# Side-chain changes in a minibinder against a dioxygenase ferredoxin subunit

The target was a bacterial dioxygenase ferredoxin subunit.

Target sequence: MAWHAVAREDELGVGQMKRVAPTGRALLLVHAEGGHYCVDELCSHEDYSLWFGCVKGRSIKCSLHGSYFDLASGEPVNEPADCPIRTYNTKVENGQVWVEAG

Starting binder sequence: MSEEEFREEFEEFLEEIYEQIRGIGNEELLETLNEFSEEELKEMFEIAVRKKGLDPNASPYEVLLKVLESGNEKLAEKAKKAVEAMERAYKENQ

This is the structural model for those sequences.
Amino acid sequence: MAWHAVAREDELGVGQMKRVAPTGRALLLVHAEGGHYCVDELCSHEDYSLWFGCVKGRSIKCSLHGSYFDLASGEPVNEPADCPIRTYNTKVENGQVWVEAG
Amino acid sequence: MSEEEFREEFEEFLEEIYEQIRGIGNEELLETLNEFSEEELKEMFEIAVRKKGLDPNASPYEVLLKVLESGNEKLAEKAKKAVEAMERAYKENQ
């Protein structure tokens, strides 16, 4: 596990997302209510990219079936998804957003 | 759904789509969305939300894919162009 700088602090407005792969694994950096979050890019129930979805409050919606995931916990908010997506620790430091991955 | 509810959902649909597309920050993609007339956007809403059952807050990508799936020939060229622009924006987002 190591910290990777993946974006400038001001690069993403609230509601915006950036695909990052600091360790080669496809992750999604999301600026949402409460700050920056990082999750696996692929939705757990369909292996579909969450980049094509949308951010609502502190949740992200998978575009195929309307499943929302809480960005802090990774837990699904509604069906059809029934298992969480993986989340990664984040911090803002030295003008950058960092993700702990590895 | 009443006519008043329908109008409110359409307006929400438009605001949401433009907000999301502007948030991506890809000029080409925004240009493809701007090529749709208001009547074409209403038709996309009818197809995606009313006929295909997407919620009015559906993402632009969800909407465009449902339009293509519908086989609507009037919208097909613009929807295909927008999907291709969205996919290019996806590849550039790193």

All structures, and the direction of every shift in binding, came from computation, and none was checked by experiment.

## The first and last helices

The first variant carried N93->K, in binder helix 5, and was a poorer predicted binder than the starting design, which served as the initial reference. The asparagine had hydrogen-bonded to target W51 and to the backbone of target M17 and R19. The lysine variant could not be placed reliably on the target, so loss of these bonds was only a possible explanation.

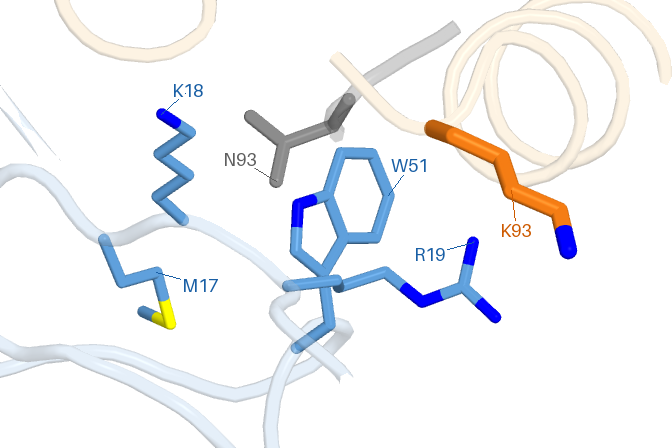
The N93->K change beside target M17, K18, R19 and W51, with the old side chain gray, the new one orange and target residues blue. These views use one predicted model apiece and draw its polar contacts as dashes; only those that persist from model to model count as bonds in the text.

Combining E16->D and Q20->N in helix 1 with E62->I in helix 4 made predicted binding much stronger. Binder D16 kept the salt bridge to target K56 and added one to K61, while binder N20 exchanged packing against target C54 for a hydrogen bond to the G53 backbone. Binder I62 gave up a salt bridge with target K61 to lie against Y48 and L64. Elsewhere, binder E12 paired with target K61, and binder G23 made a main-chain hydrogen bond with target M17. No single change could be credited, and all three entered the new reference.

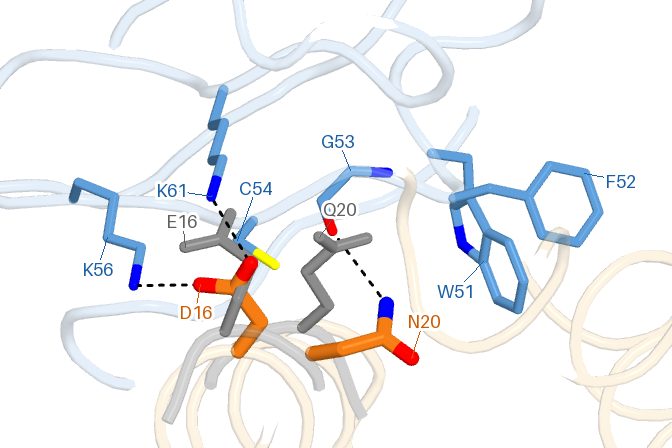
E16->D and Q20->N near target G53, C54, K56 and K61, with the old binder superimposed on the new pose.

D16->L and R22->M in helix 1, together with N93->D, were predicted to be highly damaging, and the reference stood. Leucine could not maintain the salt bridges to target K56 and K61. Binder M22 bonded through its backbone to target Q16, where arginine had reached V14, and binder D93 lost the bond to target M17. Removing the charge that faced the lysines plausibly contributed, although it was not tested alone.

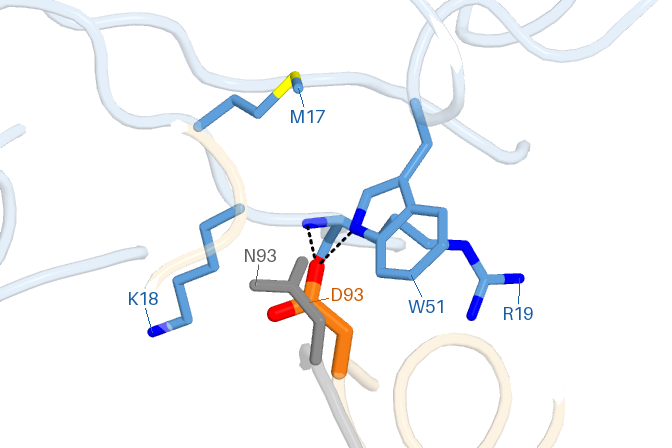
N93->D shown with target M17, K18, R19 and W51.

## The central loop and the face of helix 1

In the loop before helix 4, D55->S was predicted to diminish binding and was not kept. Aspartate had rested against target H65, whereas the smaller serine only grazed H65 and L64. The lost packing may have mattered in this setting, where nothing replaced it.

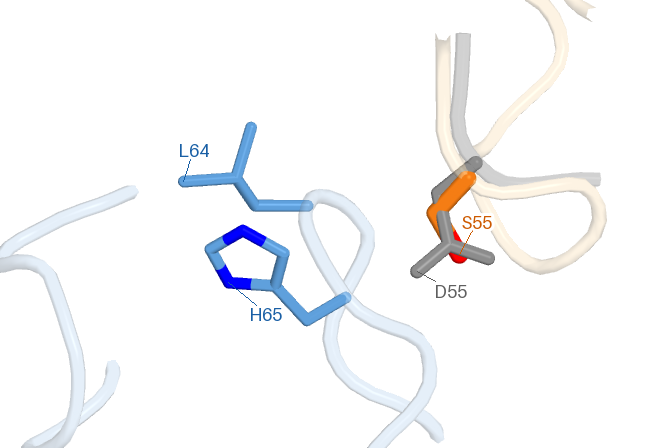
D55->S next to target L64 and H65.

With E19->L in helix 1, the design was more likely to bind, by the model. Glutamate had made only glancing contact with target C54, V55 and K56. Leucine settled against C54 and K56, probably because cysteine and the hydrocarbon stem of lysine offered a small nonpolar surface. Binder N20 also gained a hydrogen bond to the backbone of target W51, and this variant became the reference.

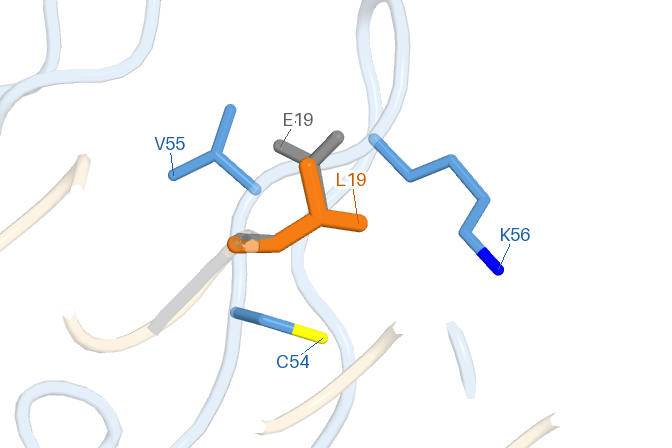
E19->L alongside target C54, V55 and K56.

The neighboring change N20->T was predicted to be tolerated, without displacing the reference. Asparagine had hydrogen-bonded to the backbone of target W51, F52 and G53, while threonine merely brushed C54. Binder G23 also lost its bond to target M17. New contacts, from binder R22 to target V55 and from binder I62 to target S63, may have compensated.

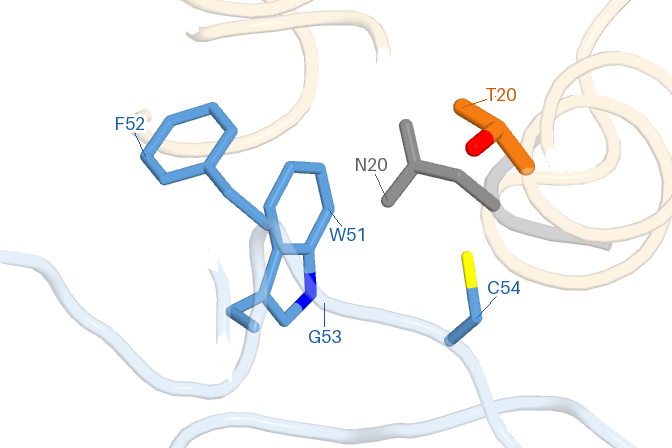
N20->T with the target segment from W51 to C54.

A variant joining D55->E and A58->M in the loop with Q94->R at the C terminus left predicted binding about the same and was not adopted. Binder positions 55 and 94 lost their packing against target H65 and R19, respectively, but methionine reached target L64, which alanine had scarcely met. The added nonpolar contact perhaps balanced the losses.

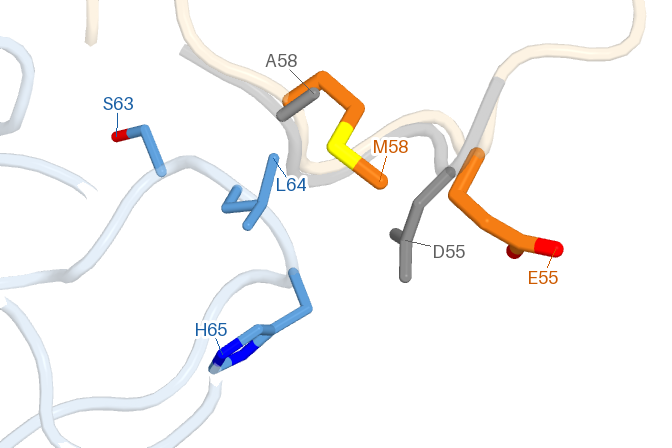
A58->M and D55->E near target S63, L64 and H65.

## Around the target's aromatic patch and lysines

D16->W, Y61->V and Y90->T, in helices 1, 4 and 5, produced a far poorer predicted binder. In the reference, binder D16 paired with target K61, binder Y61 lay against target F52, and binder Y90 engaged target R19, E41, W51 and F52. The variant yielded no dependable bound arrangement, so the damage could not be apportioned, and all three changes were discarded.

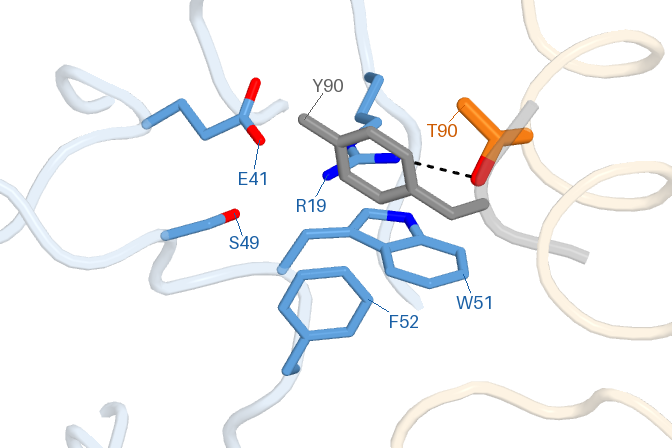
Y90->T among target R19, E41, S49, W51 and F52.

L19->A, combined with the loop change N57->D and the terminal change Q94->E, gave weaker predicted binding and was set aside. Both new acids formed salt bridges, binder D57 with target K61 and binder E94 with target R19, while retaining their earlier packing. Alanine, however, lost the leucine's fit against target C54 and K56. This suggested that extra charge pairs did not necessarily make up for nonpolar contact.

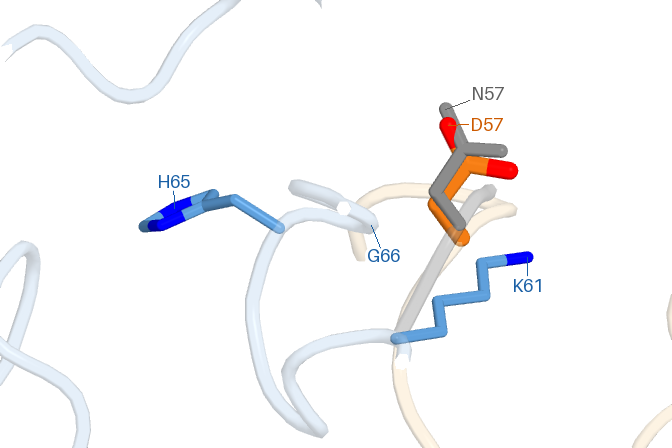
N57->D beside target K61, H65 and G66.

L19->F and I24->L in helix 1, with S59->D in the loop, were predicted to diminish binding sharply, and none was retained. Phenylalanine kept contact with target K56 but not C54, and binder L24 still lay against target W51. Serine had hydrogen-bonded to the backbone of target F52 and S63, whereas aspartate only pressed against those residues. A carboxylate cannot donate hydrogen bonds as a hydroxyl does, although the altered shapes in helix 1 could equally have been responsible.

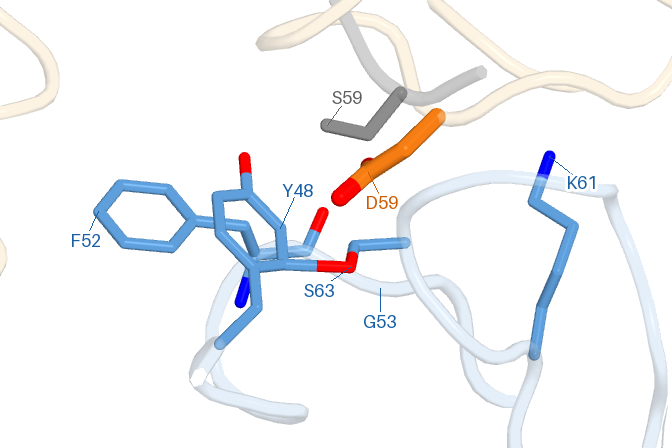
S59->D with target Y48, F52, G53, K61 and S63.

E15->W, in helix 1, was predicted to be neutral, leaving the reference in place. Both side chains only skimmed target K56, so the large ring apparently found no surface to cover. Binder E12 lost its salt bridge to target K61 and binder N20 its bond to target W51, with no evident net cost.

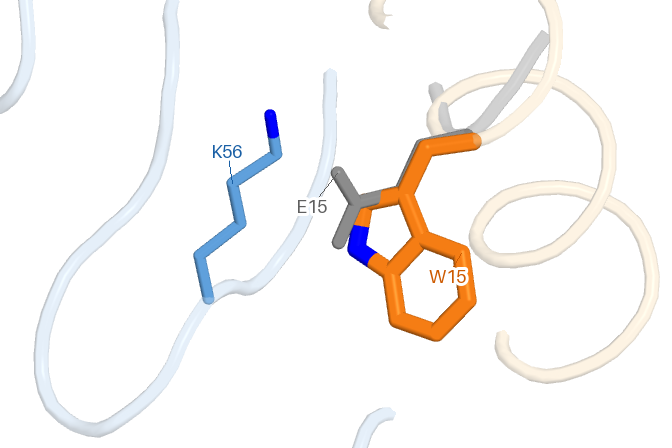
E15->W near target K56.

N93->K was then made in the current reference, where predicted binding was essentially unchanged, and the variant was not adopted. Asparagine had bonded to target W51 and the R19 backbone, while lysine found no lasting partner. Elsewhere, binder N57 gained a hydrogen bond to target K61, and binder S59 traded one with target S63 for one with Y48. The contrast with the first variant suggested that the interface had come to depend less on binder N93.

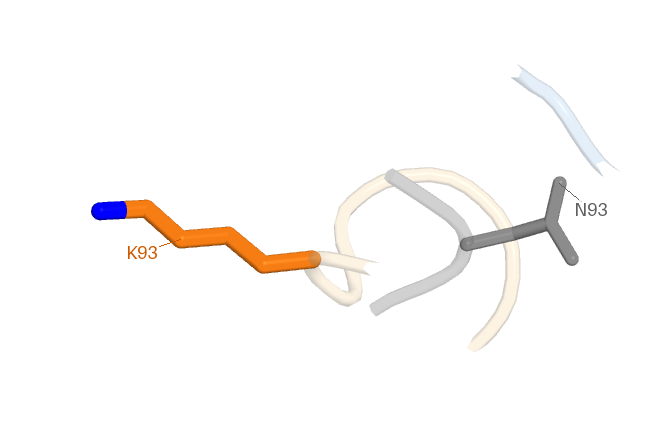
N93->K with the old binder superimposed on the new pose and no target residue near enough to be drawn.

The combination of R22->S, Y61->M and M86->E, in helices 1, 4 and 5, was predicted to be damaging and was dropped. Serine preserved the main-chain bond to target Q16. Binder M61 lost the tyrosine's packing against target F52, and binder E86 still touched F52 but set a charge where methionine had been. Either change could have made the covering of this nonpolar ring less favorable.

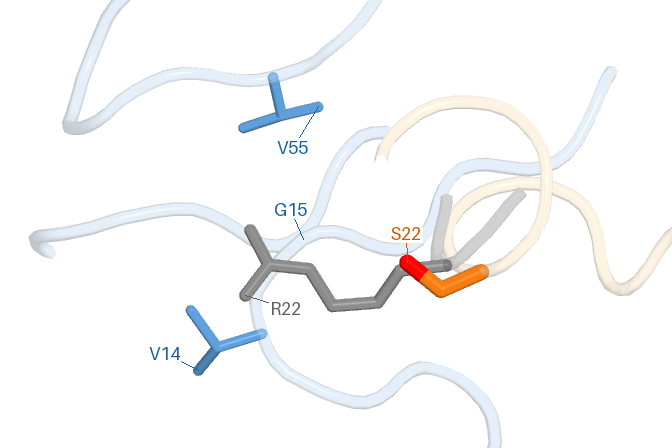
R22->S beside target V14, G15 and V55.

N20->M with the loop changes N57->R and S59->P was predicted to be tolerated, and the reference remained. Methionine gave up the asparagine's bonds to the target backbone. Binder R57 left target G66 to bond with K61 and E79, while proline replaced the serine's hydrogen bonds with packing against target K61 and S63. The polar contacts of binder N20 and S59 thus appeared replaceable when others formed.

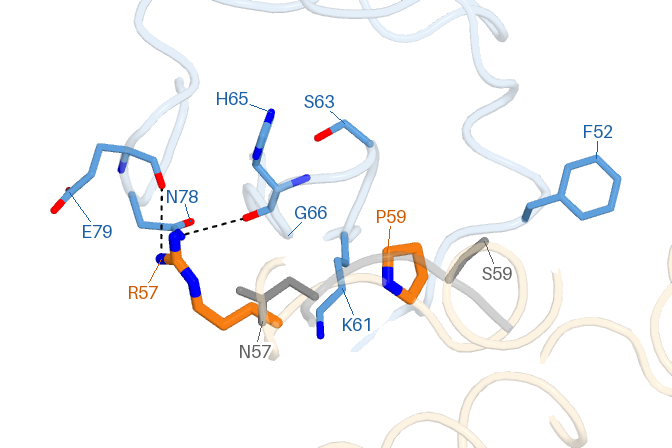
N57->R and S59->P near target F52, K61, S63, G66 and E79.

## Helix 5 and target W51

The single change Y90->A made predicted binding much weaker, so tyrosine stayed. Its side chain had hydrogen-bonded to target R19 and E41 and packed against both, as well as W51 and F52. Alanine kept only the main-chain bond to R19 and contact with W51. The tyrosine's value probably lay in offering a broad ring and a polar tip to a site that was both aromatic and charged.

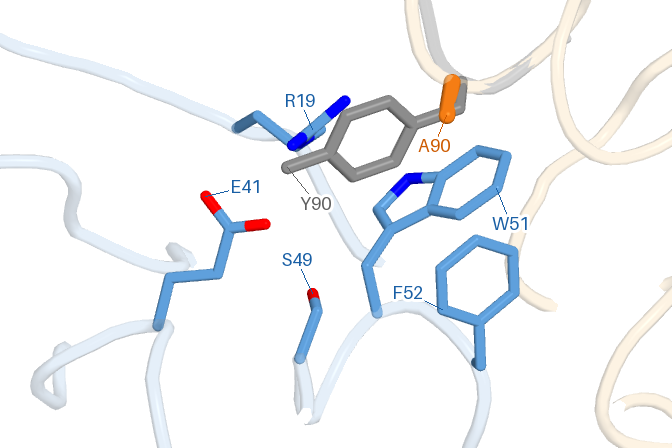
Y90->A among target R19, E41, S49, W51 and F52.

A variant with D55->R, Y61->E and the helix 5 change A89->L was less likely to bind, by the model, and was not kept. Arginine added a hydrogen bond to target H65, and leucine lay against target W51 as alanine had. Glutamate largely lost contact with target F52, and binder Y90 and N93 lost their hydrogen bonds to target R19. Removal of binder Y61 again accompanied a decline, though never in isolation.

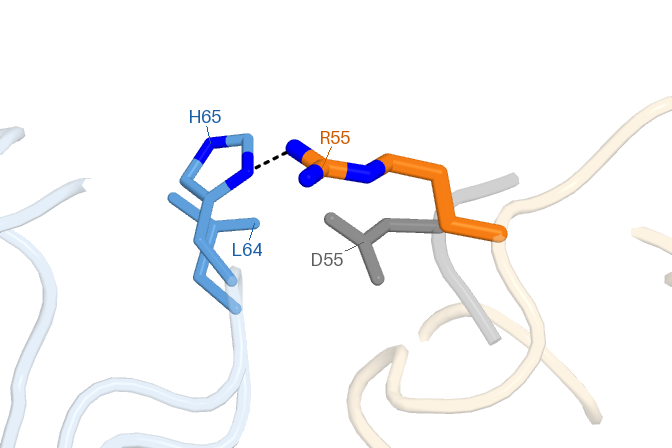
D55->R next to target L64 and H65.

K42->E in helix 3, together with A89->D and N93->K, was predicted to boost binding, and all three passed into the reference. Aspartate replaced the alanine's packing with a hydrogen bond to target W51, presumably accepting it from the indole NH. Lysine lost the asparagine's hydrogen bonds but lay against the same ring, and binder I24 gained contact with target M17. Binder position 42 had no persistent target contact in either form, so contacts could not explain any part it played.

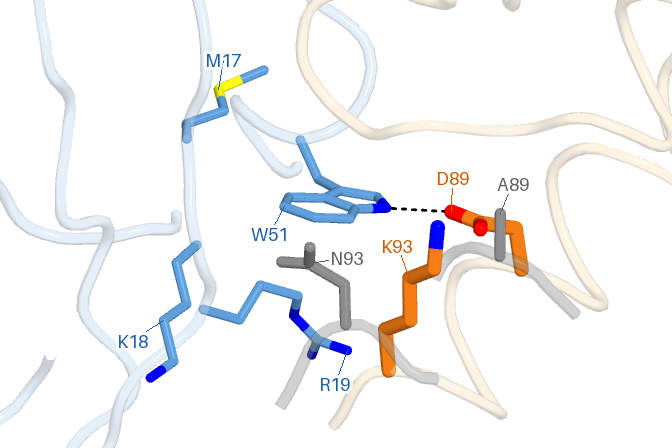
N93->K and A89->D with target M17, K18, R19 and W51.

R7->E and I24->L in helix 1, with the reversion D89->A, gave a much poorer predicted binder and were rejected. Binder position 7 made no stable target contact before or after. Leucine kept the isoleucine's contact with target W51 but lost M17, as did the backbone of neighboring binder G23, and alanine could not hydrogen-bond to target W51. Both variants containing I24->L had fared very badly, hinting that the branching of isoleucine mattered, but neither isolated it.

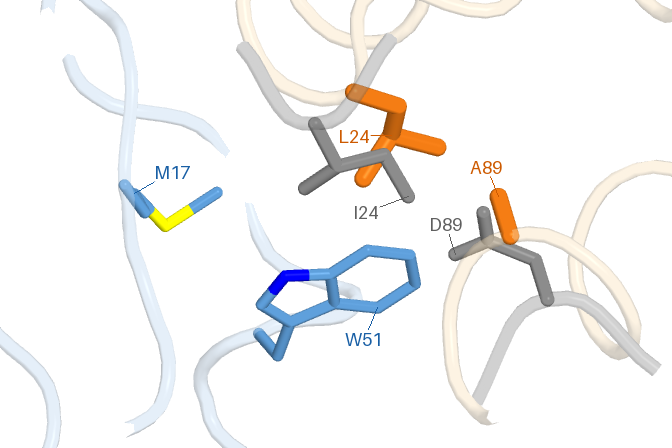
I24->L and D89->A beside target M17 and W51.

D89->T alone was predicted to diminish binding, and aspartate was retained. Threonine rested against target W51 without forming the hydrogen bond. With no accompanying change, this supported the inference that a good acceptor for the indole served better here than packing alone.

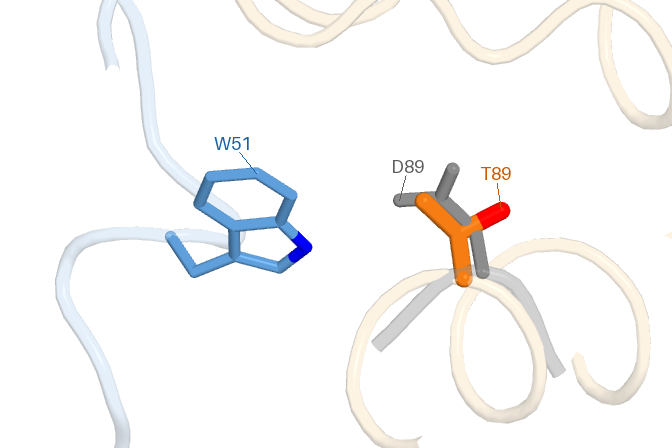
D89->T next to target W51.

## The interface as a whole

The best design was the reference established by K42->E, A89->D and N93->K, which also carried E16->D, E19->L, Q20->N and E62->I. Its predicted binding was much stronger than that of the starting design, and its interface was modelled with confidence.

Final binder sequence: MSEEEFREEFEEFLEDIYLNIRGIGNEELLETLNEFSEEELEEMFEIAVRKKGLDPNASPYIVLLKVLESGNEKLAEKAKKAVEAMERDYKEKQ

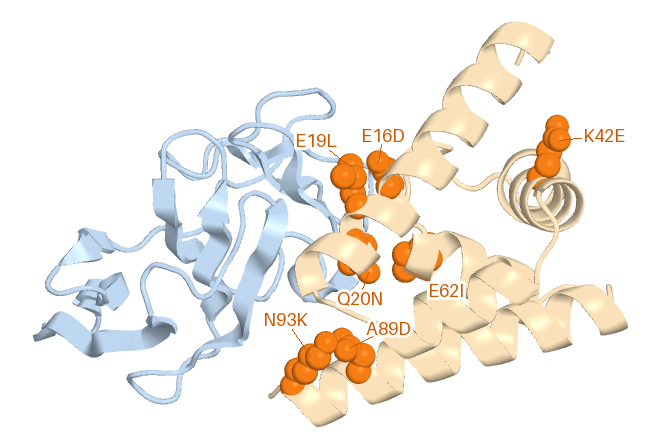
The final complex, with the target pale blue, the binder pale orange and side chains that differ from the start as orange spheres.

The predictions favored a binder that enclosed target W51 and F52 while satisfying nearby polar groups. The clearest evidence was for tyrosine at binder position 90, which also bonded to target R19 and E41, and for aspartate at binder position 89 as a partner for the indole. Binder I24, Y61 and M86 supplied nonpolar cover for the two rings, and binder I62 met target Y48, although support for these came only from combined changes.

Along helix 1, the predictions favored leucine at position 19, against target C54 and K56, with acidic residues at binder positions 12 and 16 facing target K56 and K61. The case for position 12 rested on contacts alone. Binder positions 15 and 20 accepted other side chains, as did position 93 in the later background.

They disfavored shrinking binder Y90 to alanine, or replacing D89 with threonine or D55 with serine. On the less certain evidence of combined changes, they also argued against hydrophobic residues at position 16, alanine or phenylalanine at 19, leucine at 24, loss of the ring at 61, and acids at 59, 61 or 86, beside target F52.